The binder covered a mostly helical surface of the target, where a cluster of methionines lay beside small alanines, an arginine and a lysine. The target was an HPr family phosphocarrier protein from Gilvimarinus, and the binder was a nanobody. All structures and binding effects here came from computation, not measurement.

Target sequence: MPQRTVTIVNRKGLHARSAAKLVALGKELPCKVEIHHCDKRADCTSMMALMMLAAGLGTEICVHAEGERAEDALNAVCQLIEAGFDELNEE

Starting nanobody: QLQLVESGGGLVQAGGSMRLSCAASGSISNYIMGWHRQAPGKQRELVAAIYGDESAYDDSVKGRFTISRDNTKNTVYLQMNSLKVEDTAVYYCARYDYGPGGRDYWGQGTQVTVSS

Modelled complex:
Amino acid sequence: MPQRTVTIVNRKGLHARSAAKLVALGKELPCKVEIHHCDKRADCTSMMALMMLAAGLGTEICVHAEGERAEDALNAVCQLIEAGFDELNEE
Amino acid sequence: QLQLVESGGGLVQAGGSMRLSCAASGSISNYIMGWHRQAPGKQRELVAAIYGDESAYDDSVKGRFTISRDNTKNTVYLQMNSLKVEDTAVYYCARYDYGPGGRDYWGQGTQVTVSS
């Protein structure tokens, strides 16, 4: 089961707007992707669970993918996170 | 401009209950609404959120707090039971707009003080 640790790099972190971008991406993926932070886990298609992770700037989170084309799904999710949810130029 | 006004805070003994209200000047029905709190010297933290019929809670309040809403009154509630001294904080209501160019709206806050 592929997994990768990434660091939150946008100022607002995993907040409502960035979580919505993850949900939109996750709904297009062929497999399940989960975001883990501390003891919390959030399906990347659950807006409420993502917000409750409380993952702020500089936080390390672990992305887990399982199922069909899991490595491609992991790469896509991690790329969005590493791009700061496309918020780096809006701050 | 949307305005959010919290009310219902005050002093309560540990173990007690309190209900907070957040009146919105506009529609809340298609938005995520949330309650945050900020204790002295600490960062503001998300406590509970609601969207449609789905609600979520921080682990520190799960089982004790209930978020609800009345879309016809554009009002969000936070029922707080089994209150602890560590629940002492200013509580803020928020409406999140997570579309492109959207912004979050915040209330002025209402103080909740839990005494032992």

Numbering runs sequentially along each chain and follows no antibody scheme. At the start, the nanobody met target Met47, Met48, Met51 and Met52 through Ile32 in CDR1, Leu46 in the framework, and Ala49, Glu54 and Ala56 in CDR2. Its Asp58 paired with target Lys40, while CDR3 covered target Ala16, Arg17 and Ala20. All mutations were in the nanobody, each step starting from the incumbent, the best design so far.

The first step changed Tyr51 to Gln and Ser55 to Thr, at CDR2 positions that only grazed target Met48. Predicted binding improved, and this became the incumbent. Gln51 rested against Met48 while Thr55 stayed peripheral, and binder Ile32 lost its packing with Met51. The closer fit at position 51 may have helped, though neither mutation was tested alone.

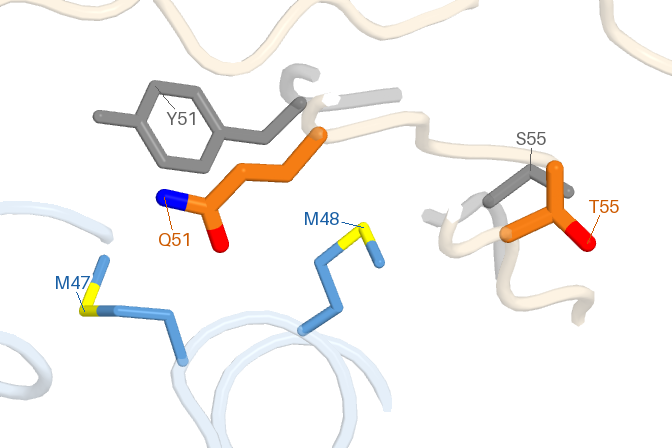
Tyr51 to Gln and Ser55 to Thr near target Met47 and Met48, with old side chains gray, new ones orange and target residues blue. The close-ups each come from a single predicted structure, whose polar contacts are dashed; the discussion ignores those that don't recur across predictions.

Next, Asp58 to Glu lengthened the CDR2 side chain that formed the salt bridge with target Lys40. Predicted affinity was about the same, and Asp58 was kept. Glu58 lost the bridge and only brushed Met52, suggesting that the charge pair contributed little.

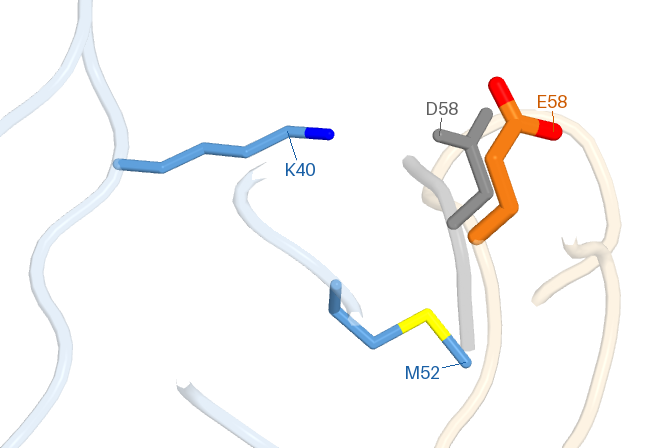
Asp58 to Glu, with target Lys40 and Met52.

Ile32 to Arg and Asp58 to Ser replaced a residue lying against target Met47 and Met48 along with the partner of Lys40. The variant ranked far worse and was discarded. It could not be placed reliably on the target, so its contacts were unknown, but burying a charge among methionines was a plausible cost.

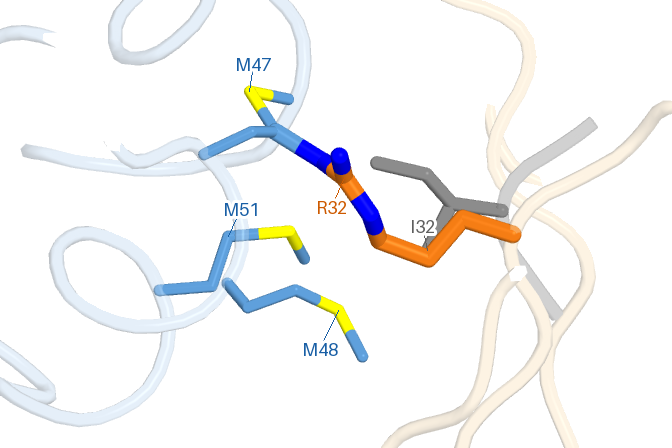
Ile32 to Arg, with target Met47, Met48 and Met51.

The following step combined Ala49 to Ser, Thr55 to Pro and Asp58 to Arg in CDR2. Ala49 had sat against target Met48, Thr55 had skimmed it, and Asp58 had bridged to Lys40. This design came out behind in the prediction and was dropped. The nanobody shifted, putting Ser49 on Met47, Arg58 on Met48 and Ile32 on target Val23, while Pro55 made no lasting contact. Repulsion from Lys40 or a backbone constrained by proline could have displaced it.

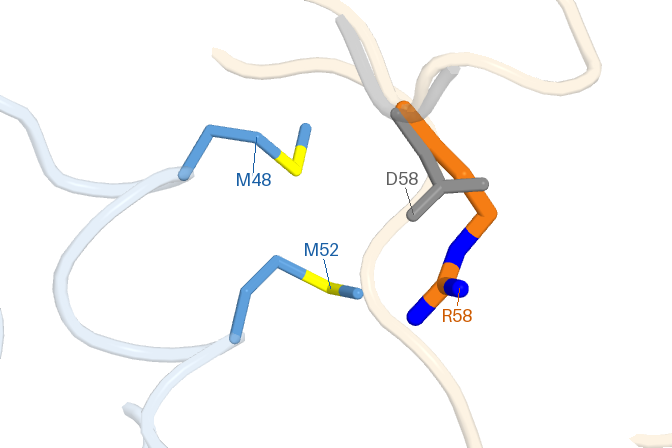
Asp58 to Arg near target Met48 and Met52, with the old binder laid onto the new pose.

Ile32 to Trp came with Tyr57 to Met and Asp58 to Val. Ile32 had contacted target Met47 and Met48, Tyr57 the edge of Met52, and Asp58 Lys40. The combination was predicted to be severely damaging, and the incumbent stood. No dependable binding arrangement emerged. Tryptophan may have been too bulky, although the other mutations could have shared the blame.

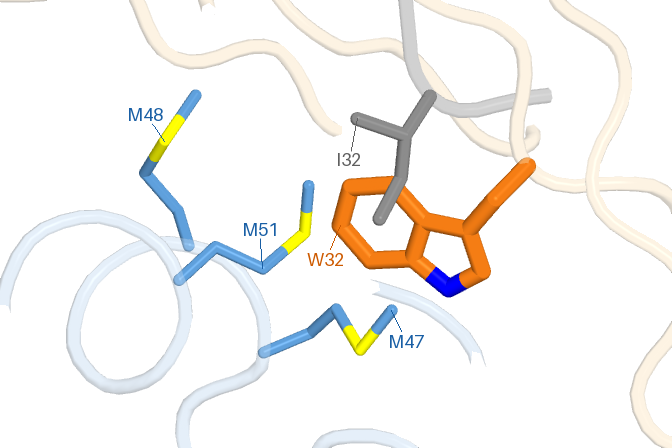
Ile32 to Trp, with target Met47, Met48 and Met51.

Gln51 to Val altered a CDR2 residue resting on target Met48. Predicted affinity was lower, so glutamine stayed. Val51 still met Met48, and binder Ile32 regained Met51, so the contacts did not explain the loss.

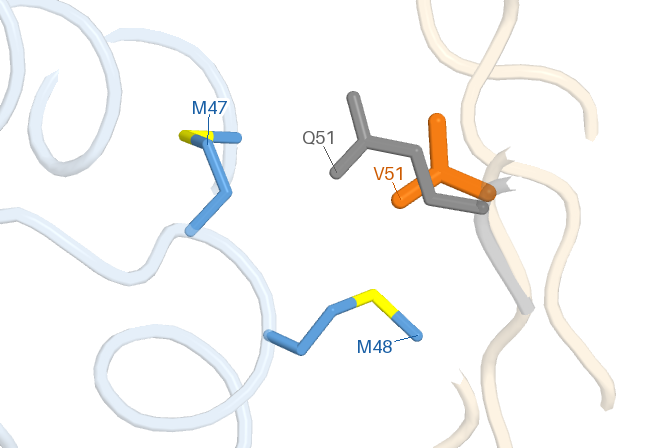
Gln51 to Val, with target Met47 and Met48.

In CDR3, Tyr98 to Thr removed a ring that lay across target Ala16, Arg17, Ala20 and Met47. The mutant came out ahead in the prediction and became the incumbent. Thr98 touched those residues only lightly and binder Ile32 eased off Met48, but binder Asp104 gained a salt bridge with Arg17. The smaller side chain probably let the loop settle around the arginine.

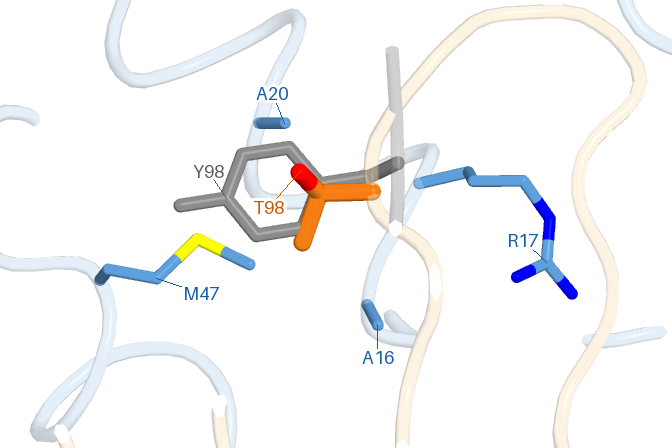
Tyr98 to Thr, with target Ala16, Arg17, Ala20 and Met47.

Ile32 to Val trimmed the CDR1 side chain that now sat against target Met47 and Met51. It ranked worse and was not kept. Val32 reached both methionines and Met48, and Thr98 settled on Ala16 and Ala20. However, target Arg17 lost its bridge to Asp104 and a backbone hydrogen bond with binder Asp97, which may have outweighed the added packing.

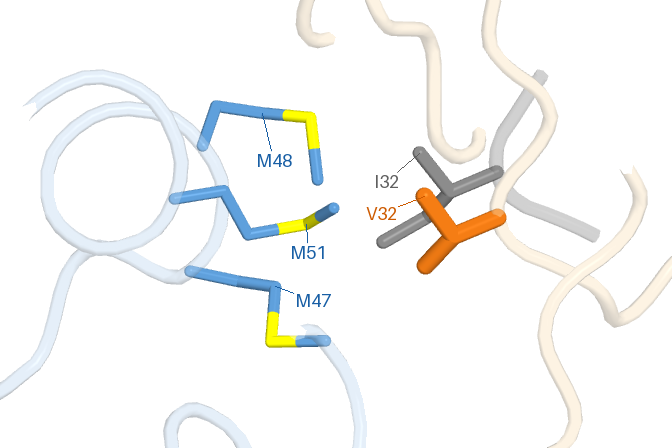
Ile32 to Val, with target Met47, Met48 and Met51.

Ser29 to Ile and Tyr96 to Ile were made together. Ser29 in CDR1 had no persistent target contact, whereas Tyr96 in CDR3 leaned on target Ala16 and Met51. Predicted binding was reduced, and both were discarded. Ile29 stayed off the interface, and Ile96 kept only Met51. Losing Ala16 perhaps mattered, despite extra packing by binder Ile32 and Thr98.

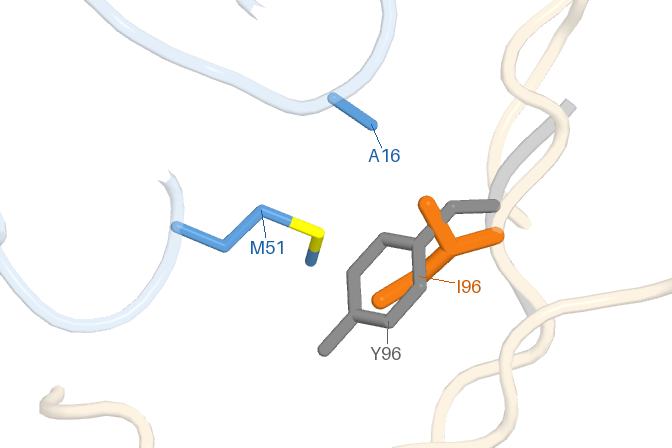
Tyr96 to Ile, with target Ala16 and Met51.

Ala56 to Gly removed a CDR2 methyl group lodged against target Met48 and Met52. It was predicted to be tolerated, with no real gain, and the incumbent remained. Gly56 scarcely reached the methionines. Binder Thr98 closed onto Ala16, Arg17 and Ala20 while Asp97 and Asp104 lost their bonds to Arg17, so gains and losses may have cancelled.

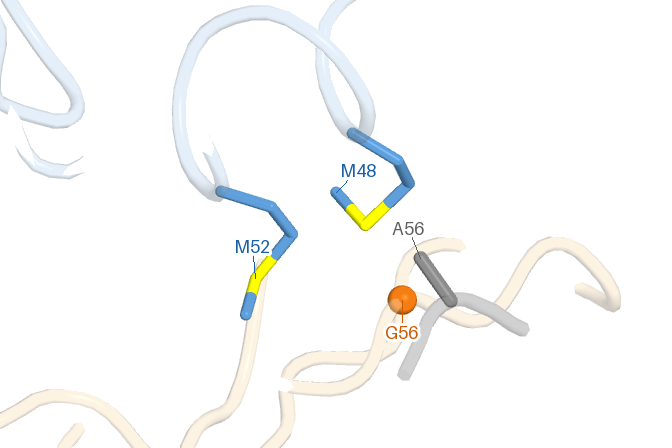
Ala56 to Gly, with target Met48 and Met52.

Another step joined Ile32 to Val with Gly102 to Ala and Arg103 to Lys in CDR3. Ile32 had rested on target Met47 and Met51, Gly102 had made a backbone hydrogen bond to target Arg17, and Arg103 had grazed that arginine. The design fell behind in the prediction and was set aside. Val32 and Lys103 kept similar contacts and Thr98 packed more closely, but Ala102 lost the hydrogen bond. That bond might have needed glycine's flexibility, though Val32 had already ranked worse alone.

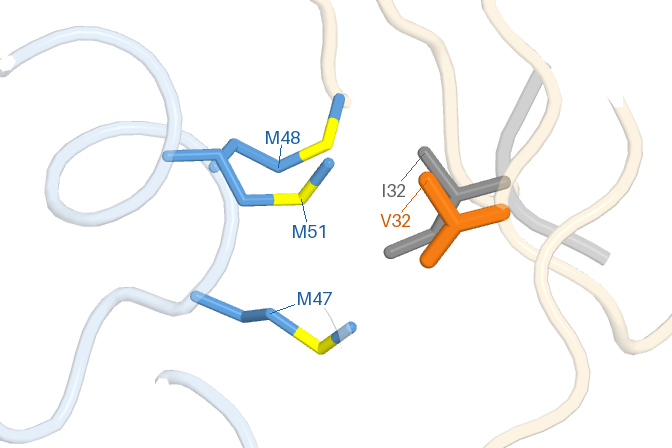
Ile32 to Val, shown beside target Met47, Met48 and Met51.

Asp58 to Ser, this time alone, removed the charge facing target Lys40. Predicted binding was essentially unchanged, and Asp58 stayed. Ser58 just reached Met52, and binder Thr98 gained packing with Ala16. The bridge again seemed dispensable, which pointed to Arg32 as the likelier problem in the earlier pairing.

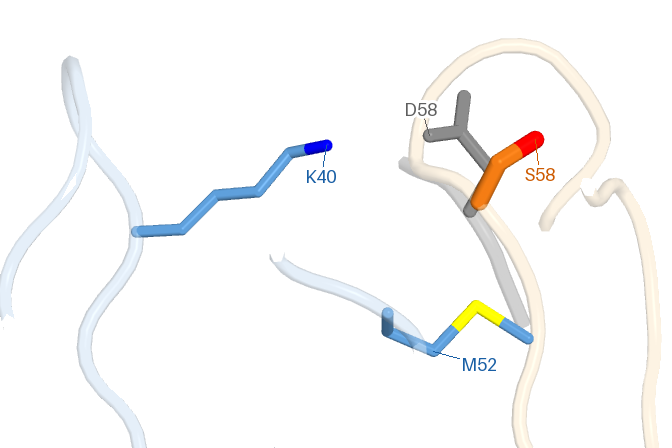
Asp58 to Ser, with target Lys40 and Met52.

Ala56 to Gly then returned with Tyr96 to Leu and Gly99 to Ala. Ala56 had pressed on target Met48 and Met52, Tyr96 on Ala16 and Met51, and Gly99 in CDR3 had brushed Arg17. Predicted affinity was higher, and all three entered the incumbent. The new residues touched the same partners only faintly, while binder Ile32 gained Met48 and Thr98 gained Ala16 and Ala20. Less bulk may have let these neighbours seat better, but no single mutation could be credited.

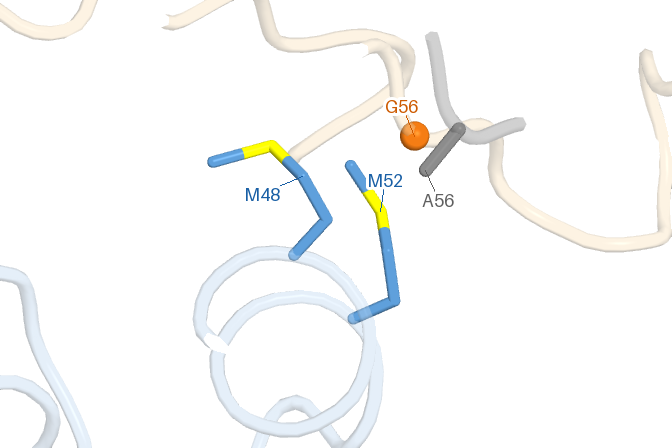
Ala56 to Gly, shown beside target Met48 and Met52.

Ala49 to Gly and Gly56 to Ser changed CDR2 residues that were both in light contact with target Met48, Gly56 also with Met52. The pair ranked worse and was dropped. Ser56 pressed against Met48 and Gly49 skimmed both methionines, but binder Ile32, Glu54 and Thr98 lost packing with Met51, Met48 and Ala16, respectively. Serine possibly held the surfaces apart.

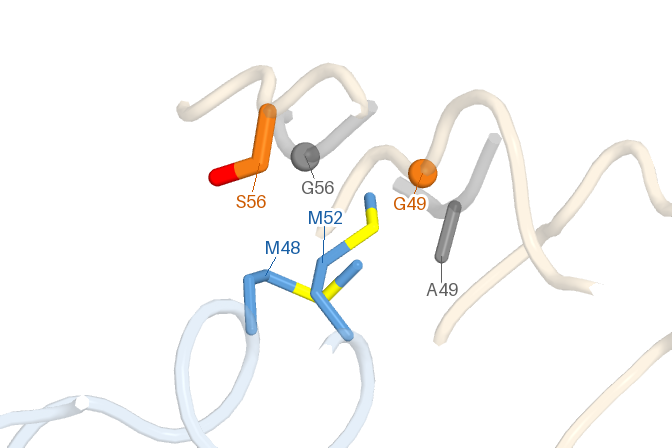
Gly56 to Ser and Ala49 to Gly, with target Met48 and Met52.

Gly56 to Thr was paired with Leu96 to Val. Gly56 had lain at the fringe of target Met48 and Met52, and Leu96 at that of Ala16 and Met51. Predicted affinity was much lower, leaving the incumbent in place. Thr56 packed against both its methionines, Val96 against Ala16 and Gln51 against Met48, while Thr98 traded Ala20 for Met47. Side chains branching close to the backbone may have fitted poorly despite the added contacts.

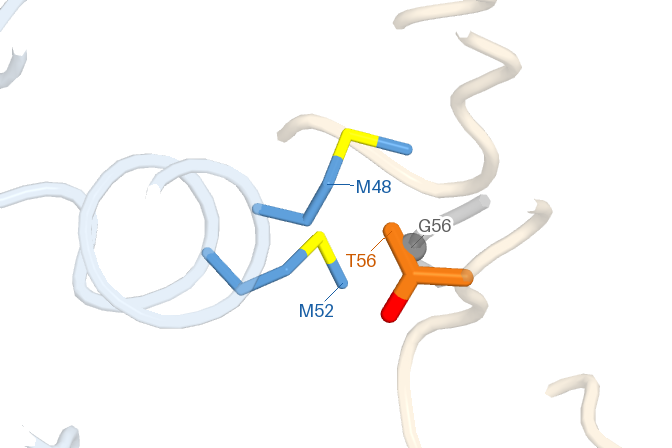
Gly56 to Thr, with target Met48 and Met52.

Within CDR3, Leu96 to Phe, Thr98 to Ser and Ala99 to Gly came together. Thr98 had sat on target Ala16 and Ala20, while Leu96 grazed Ala16 and Met51 and Ala99 grazed Arg17. The set was predicted to be damaging and was not kept. Phe96 lay against Ala16 and Met51, but Ser98 and Gly99 made only glancing contacts. Losing threonine's methyl group or restoring a ring at position 96 could have been responsible.

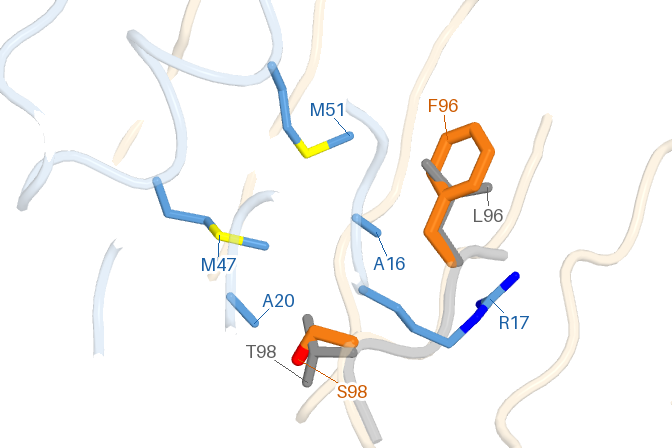
Thr98 to Ser and Leu96 to Phe, with target Ala16, Arg17, Ala20, Met47 and Met51.

Leu96 to Ile moved the branch point of a side chain lightly touching target Ala16 and Met51. The mutant came out behind in the prediction, and leucine stayed. Ile96 made similarly faint contacts, but binder Thr98 lost its packing with Ala16 and Ala20. The shape at position 96 appeared to influence how the rest of the loop sat.

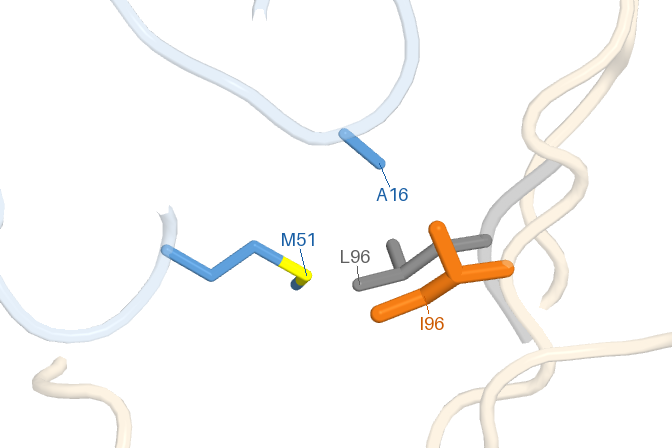
Leu96 to Ile, with target Ala16 and Met51.

The best design overall carried Tyr51 to Gln, Ser55 to Thr, Ala56 to Gly, Tyr96 to Leu, Tyr98 to Thr and Gly99 to Ala. It ranked far better than the start, and its interface was predicted with confidence.

Final nanobody: QLQLVESGGGLVQAGGSMRLSCAASGSISNYIMGWHRQAPGKQRELVAAIQGDETGYDDSVKGRFTISRDNTKNTVYLQMNSLKVEDTAVYYCARLDTAPGGRDYWGQGTQVTVSS

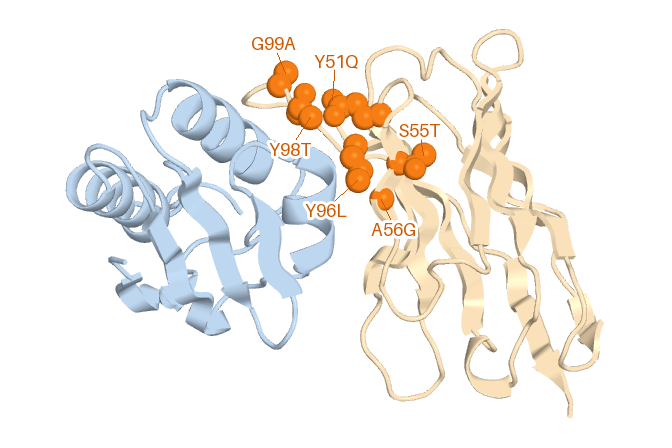
The final complex, with the target pale blue, the binder pale orange and side chains that differ from the start as orange spheres.

Against this target, the predictions favored moderately sized hydrophobic side chains over the methionines. Binder Ile32 covered Met47, Met48 and Met51, and Leu46, which was never varied, covered Met51 and Met52, with Glu54 also resting on Met48. Target Arg17 was held by backbone hydrogen bonds from Asp97 and Gly102 and a salt bridge from Asp104, whereas the Asp58 bridge to Lys40 seemed optional. The preferred side chains were threonine at binder position 98 against the target's alanines, leucine at 96 and glutamine at 51, with glycine or alanine at 56. Designs ranked worse with Arg, Trp or Val at 32, Ile or Val at 96, or Ser or Thr at 56, although several of these were seen only in combinations. Overall, the predictions favored side chains that left their neighbours room to pack, and added contact alone did not reliably help.